The target is a response regulator receiver protein from Ktedonobacter.

Target sequence: MPKRVLVVEDEADIQTAVRTLLENSDYEVTSAENGLVALELLEQGLQPDILLLDLMTPSMSGYSLLYELHRRGISNTFSTIVMSGDVLTKQQIDLFGIKGFISKPFDIDELQAMIASV

Starting binder sequence: PSLEERKEKMKKIIKELKKRYEEAKKEKDEDEMYDILDELFAPADNLGLFNKDVLDFIVEVLMEVKKLQ

Modelled complex:
Amino acid sequence: MPKRVLVVEDEADIQTAVRTLLENSDYEVTSAENGLVALELLEQGLQPDILLLDLMTPSMSGYSLLYELHRRGISNTFSTIVMSGDVLTKQQIDLFGIKGFISKPFDIDELQAMIASV
Amino acid sequence: PSLEERKEKMKKIIKELKKRYEEAKKEKDEDEMYDILDELFAPADNLGLFNKDVLDFIVEVLMEVKKLQ
Repeated sequence: MPKRVLVVEDEADIQTAVRTLLENSDYEVTSAENGLVALELLEQGLQPDILLLDLMTPSMSGYSLLYELHRRGISNTFSTIVMSGDVLTKQQIDLFGIKGFISKPFDIDELQAMIASV
Repeated sequence: PSLEERKEKMKKIIKELKKRYEEAKKEKDEDEMYDILDELFAPADNLGLFNKDVLDFIVEVLMEVKKLQ
């Protein structure tokens, strides 16, 4: 079965680039423009293997999504990779259960390698 | 609102929540700590502000919750 990736990103150009990269690598991709849409998809039964998450999105940030997943006890049901322009401390990474981190703007090869490694 | 106005508003919210947090920490009240986090995340989202003050406080409360588990 191909791995399923939920991509949380509000910037349409980044969303399209990530989708194209991953679908060409035989991942199944579902997109959400923010944490609220992502949470609704998960509540509706989406079961991703990987969450690829931009921390700063409108309406419900990736920070708030991570917190809500923690509250629900489902943080460990998928591997979370964060895309961010900010630097995260090791304490933040450990506390939120983040498995990988990609700086924005990202290198396509770095993103592909990170997703394959989780 | 400007960045400085949003920062000042967030500082006031954190100040009030820290008062509740000190009591929750003393009482080992995990449920209240989660209520405090909920009341922190919502305005942080609304103001678009996850700066050092906000993140440091989130980390503090979450670490304390983890100790009780």

All structures and effects on binding here are computed, not measured, and reflect how a structure prediction model scores the interface.

## Mutant 1

The binder's tyrosine 34 changes to alanine and leucine 62 to phenylalanine. Tyr34 lies against target Tyr67 and Arg71 and hydrogen-bonds to His70 and, through a backbone bond, Tyr67. Leu62 touches target Leu95. What does moving a ring between helices do?

Prediction: The mutant binds more weakly than the starting design, our current lead. Phe62 reaches target Tyr67, His70 and Leu95, but Ala34 only grazes Tyr67. The added packing probably cannot repay the loss of tyrosine's ring and hydrogen bonds.

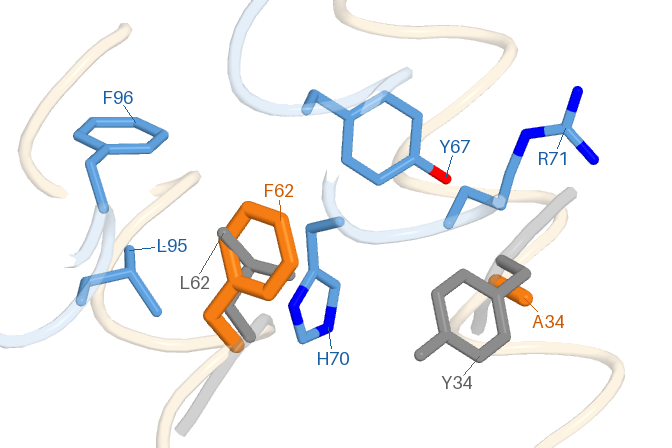
Tyrosine 34 to alanine and leucine 62 to phenylalanine near target Tyr67, His70 and Leu95, with old side chains gray, new ones orange and target residues blue. Dashes in these pictures mark polar contacts in a single prediction; the description keeps to bonds found in a majority of the models.

## Mutant 2

Phenylalanine 41 becomes isoleucine and methionine 63 becomes alanine. Phe41, in helix 2, meets target Tyr63, Ser64 and Tyr67; Met63, in helix 3, meets target Leu95. How do smaller side chains fare?

Prediction: This is inferior by the score. Ile41 loses target Tyr63, Ala63 has no lasting contact, and binder Tyr34 loses its hydrogen bond to His70. Binder Leu55 and Leu62 pick up target Gln92 and His70, respectively, apparently without compensating.

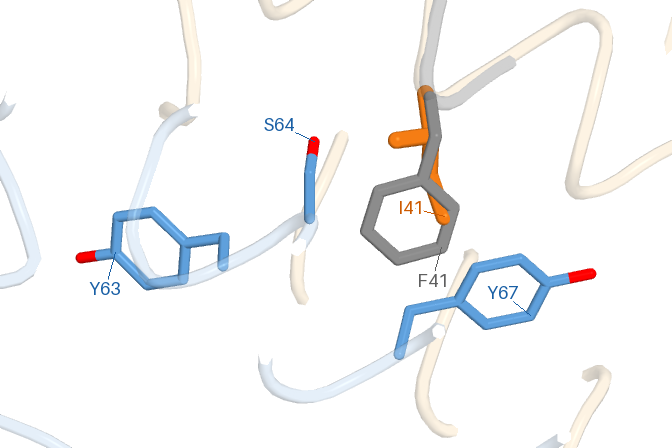
Phenylalanine 41 to isoleucine, beside target Tyr63, Ser64 and Tyr67.

## Mutant 3

Tyrosine 34 to alanine now accompanies methionine 63 to tyrosine. The old residues touch target Tyr67, His70 and Arg71, and target Leu95, respectively. How does a ring at position 63 compare?

Prediction: Binding is far weaker, with no reliable bound arrangement. Ala34 costs less in mutant 1, so either the new tyrosine fits poorly or Phe62 cushioned that earlier loss.

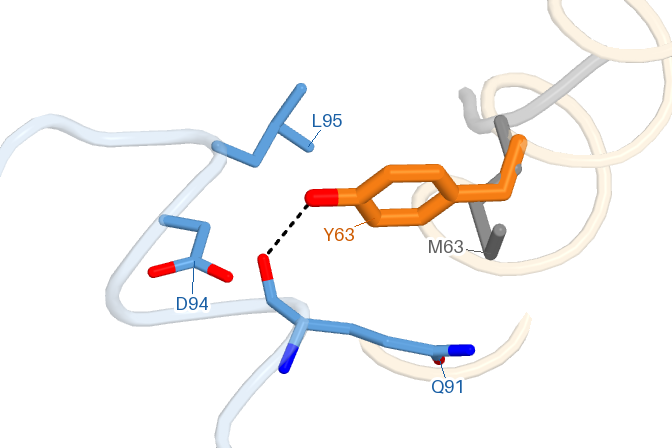
Methionine 63 to tyrosine, near target Gln91, Asp94 and Leu95.

## Mutant 4

Phenylalanine 41 becomes tyrosine and methionine 63 becomes glutamine. These residues cover target Tyr63, Ser64 and Tyr67, and target Leu95, respectively. What does added polarity do?

Prediction: The mutant is far inferior by the score, and its placement is uncertain. Burying a hydroxyl or amide without a partner is costly, which could apply to either mutation.

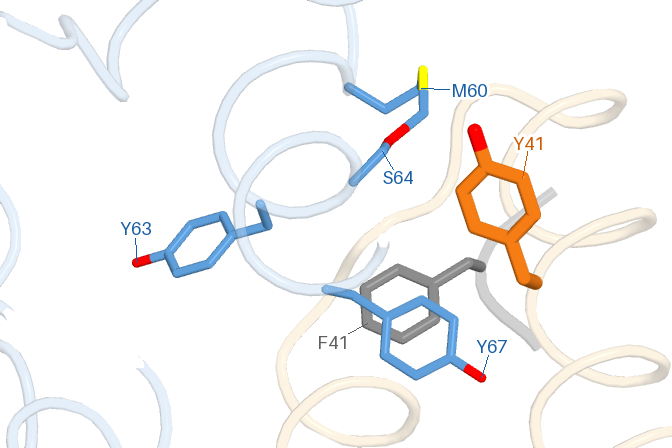
Phenylalanine 41 to tyrosine, near target Tyr63, Ser64 and Tyr67.

## Mutant 5

Within helix 3, leucine 55 becomes alanine and leucine 62 becomes valine. They contact target Tyr63 and Leu95, respectively. What follows from shortening both?

Prediction: It binds much more weakly, without a dependable docked structure. Shorter side chains may leave gaps, and valine is less suited to a helix.

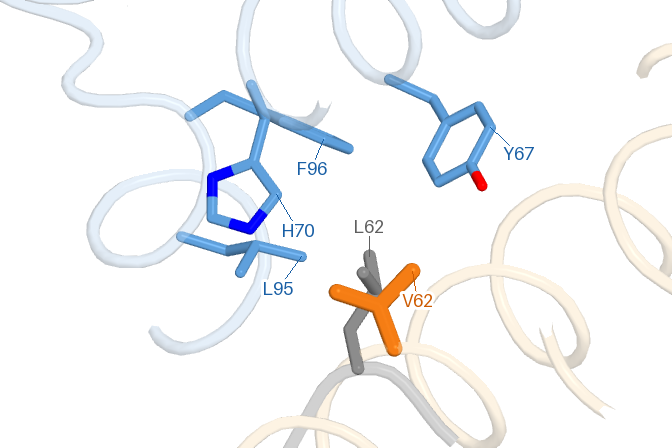
Leucine 62 to valine, near target Tyr67, His70, Leu95 and Phe96.

## Mutant 6

Lysine 9, in helix 1, changes to isoleucine. It makes no persistent target contact. Does this position matter?

Prediction: The mutant is superior by the score and becomes the current lead. Ile9 also stays clear of the target, so contacts do not explain the gain. It might stabilize the binder's own fold.

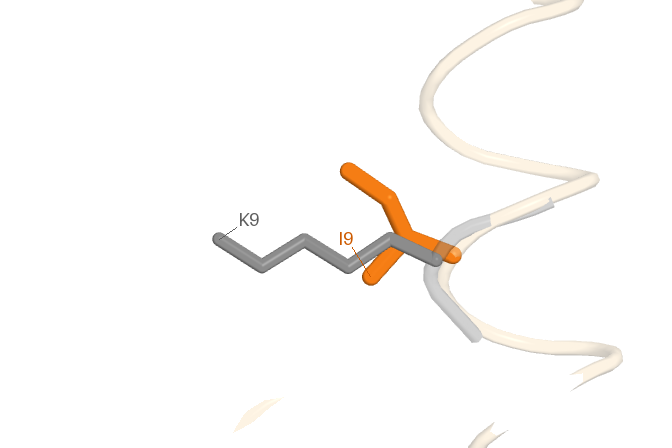
Lysine 9 to isoleucine, with no target residue close enough to draw.

## Mutant 7

Glycine 48, a loop residue that brushes target Met56, becomes asparagine. What happens when it acquires a side chain?

Prediction: Binding is far weaker, and the model cannot place the binder confidently. The loop may need glycine's backbone freedom, or asparagine may crowd Met56.

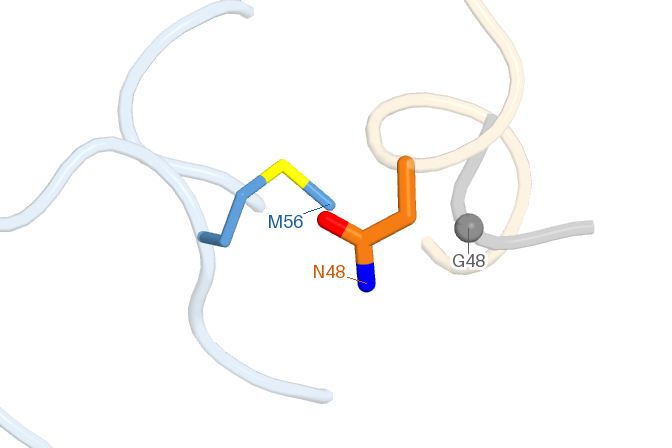
Glycine 48 to asparagine near target Met56, overlaid on the earlier design's pose.

## Mutant 8

Phenylalanine 50 becomes leucine and leucine 55 becomes isoleucine. Both touch target Tyr63, and Phe50, in the loop, also meets Ser61. How do these other hydrophobic shapes perform?

Prediction: They are far inferior by the score, yielding no trustworthy complex. Packing around target Tyr63 seems to depend on shape as well as hydrophobicity, though neither mutation is tested alone.

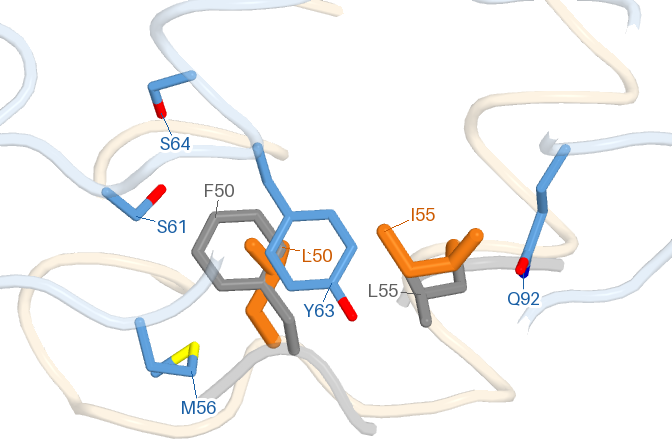
Phenylalanine 50 to leucine and leucine 55 to isoleucine near target Ser61 and Tyr63, overlaid on the earlier design's pose.

## Mutant 9

Phenylalanine 41 becomes tyrosine and phenylalanine 50 becomes threonine. Both rings contact target Tyr63; Phe41 also meets Ser64 and Tyr67, and Phe50 meets Ser61. What do hydroxyls bring here?

Prediction: The mutant binds much more weakly and lacks a reliable placement. Tyr41 has now appeared in two heavy losses, but removing the ring at position 50 could equally explain this one.

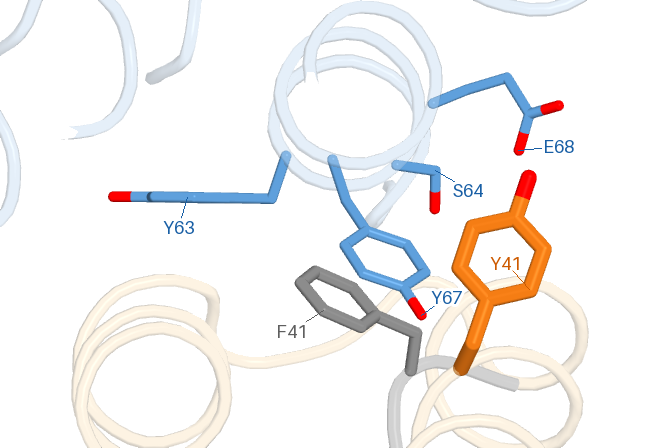
Phenylalanine 41 to tyrosine, beside target Tyr63, Ser64, Tyr67 and Glu68.

## Mutant 10

Aspartate 45 becomes histidine and leucine 62 becomes valine. Asp45 hydrogen-bonds to target Ser61, including its backbone, and Ser64. In the current lead, Leu62 touches target Leu95 and Phe96. How does this pair compare?

Prediction: It is far inferior by the score, with the binder's position unresolved. A compact carboxylate accepts hydrogen bonds in a way histidine probably cannot copy, although Val62 may also contribute.

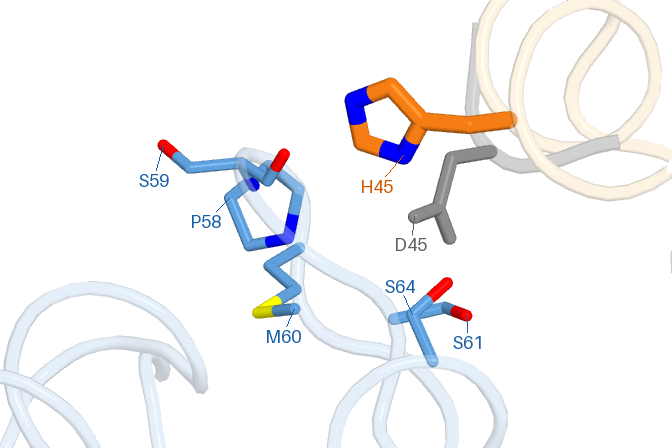
Aspartate 45 to histidine, near target Met60, Ser61 and Ser64.

## Mutant 11

Asparagine 51 becomes glycine and leucine 62 becomes methionine. Asn51, in the loop, has no stable target contact, while Leu62 meets target Leu95 and Phe96. What does extra flexibility do?

Prediction: This mutant binds more tightly and becomes the current lead. Met62 keeps those neighbors and adds target Tyr67 and His70, though binder Tyr34 stops packing against Tyr67. Methionine's flexible reach may suit this patch, or Gly51, still off the interface, may ease the loop.

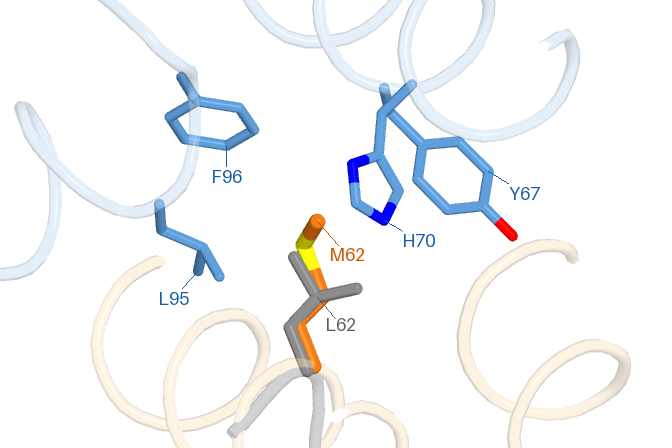
Leucine 62 to methionine, among target Tyr67, His70, Leu95 and Phe96.

## Mutant 12

Phenylalanine 50 becomes tyrosine and leucine 55 becomes histidine. Phe50 now contacts target Met56, Ser61 and Tyr63; Leu55 contacts Tyr63. How do polar rings fare?

Prediction: Binding is far weaker. Tyr50 forms hydrogen bonds to target Ser61 and Ser64 but loses Met56, while His55 still touches Tyr63. The new bonds may not repay the cost of burying polar groups.

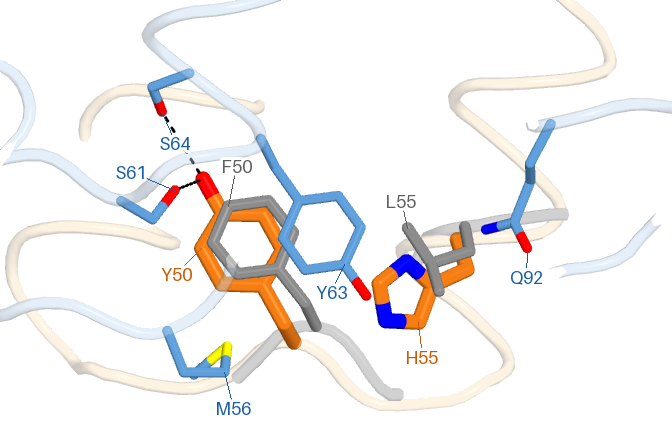
Phenylalanine 50 to tyrosine and leucine 55 to histidine, near target Met56, Ser61, Tyr63 and Ser64.

## Mutant 13

In helix 2, aspartate 35 becomes serine and proline 43 becomes lysine. Neither consistently touches the target. What effect do they have?

Prediction: The pair is superior by the score, giving a new current lead. Neither replacement engages the target, so any explanation is indirect; removing a proline may steady this binding helix.

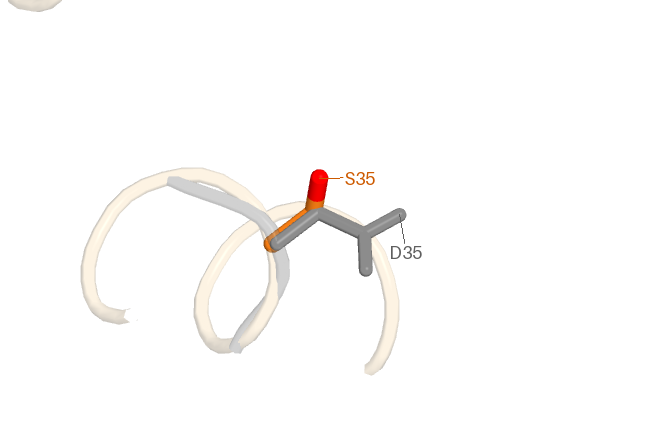
Aspartate 35 to serine, with no target residue within drawing range.

## Mutant 14

Valine 59 becomes leucine and methionine 62 becomes threonine. Val59 meets target Gln91 and Leu95; Met62 currently meets His70 and Leu95. What comes of redistributing bulk along helix 3?

Prediction: The mutant binds more weakly. Leu59 keeps the same partners and binder Leu55 gains target Phe96, but Thr62 loses His70. Together with the valine mutants, this suggests that short, branched residues suit position 62 poorly.

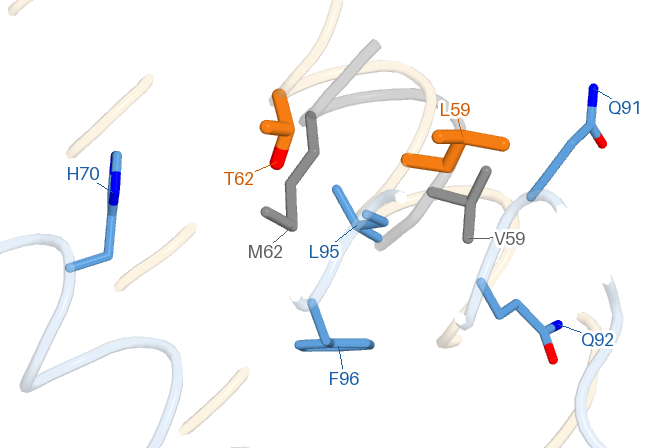
Valine 59 to leucine and methionine 62 to threonine, near target His70, Gln91 and Leu95.

## Mutant 15

Isoleucine 36 becomes valine and alanine 42 becomes proline. Both sit in helix 2 without lasting target contacts. How does the design respond?

Prediction: It binds more tightly and becomes the current lead. The new residues remain off the interface, but binder Tyr34 regains packing on target Tyr67 and both packs against and hydrogen-bonds to His70. A subtle helix shift may be responsible, so proline is not automatically harmful here.

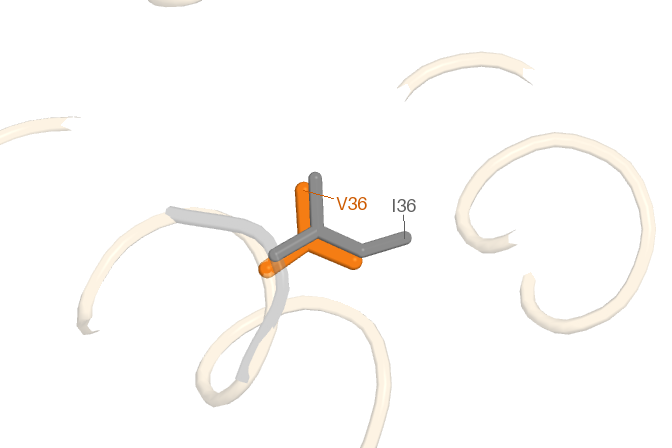
Isoleucine 36 to valine, with no target residue near enough to show.

## Mutant 16

Leucine 37, which rests against target Tyr67 from helix 2, becomes tyrosine. What happens when one ring faces another?

Prediction: The mutant is far inferior by the score, with no convincing bound structure. The space beside Tyr67 probably cannot hold a larger, more polar side chain.

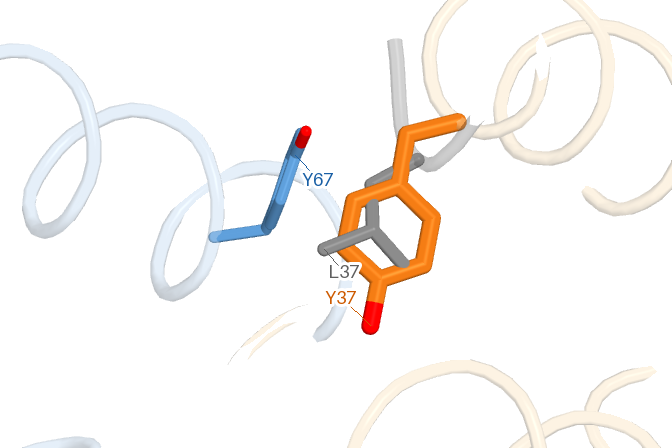
Leucine 37 to tyrosine, beside target Tyr67.

## What the predictions favor

Mutant 15 is the best design and is predicted to bind far more tightly than the start. It carries Ile9, Ser35, Val36, Pro42, Lys43, Gly51 and Met62.

Final binder sequence: PSLEERKEIMKKIIKELKKRYEEAKKEKDEDEMYSVLDELFPKADNLGLFGKDVLDFIVEVMMEVKKLQ

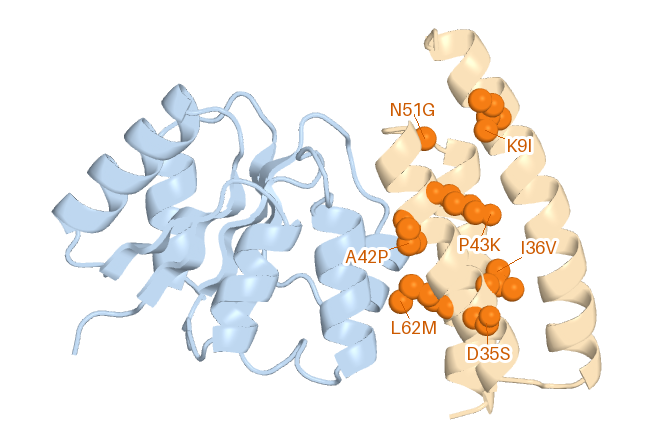
The final complex, with the target pale blue, the binder pale orange and side chains that differ from the start as orange spheres.

The predictions favor close hydrophobic packing around target Tyr63 and Tyr67, supplied by binder Leu37, Phe41, Phe50 and Leu55. Binder Val59, Met62 and Met63 cover target Leu95, with the long, flexible Met62 also reaching His70. Polar anchors complete the interface: binder Tyr34 hydrogen-bonds to target Tyr67 and His70, Asp38 bonds to Tyr67 and forms a salt bridge with Arg71, and Asp45 engages Ser61 and Ser64.

The predictions disfavor replacing Gly48, putting tyrosine at position 37, and shrinking the packing residues or making them polar, although most of that last evidence comes from paired mutations. They favor preserving this contact surface and tuning the binder around it, since every retained mutation except Met62 lies off the interface.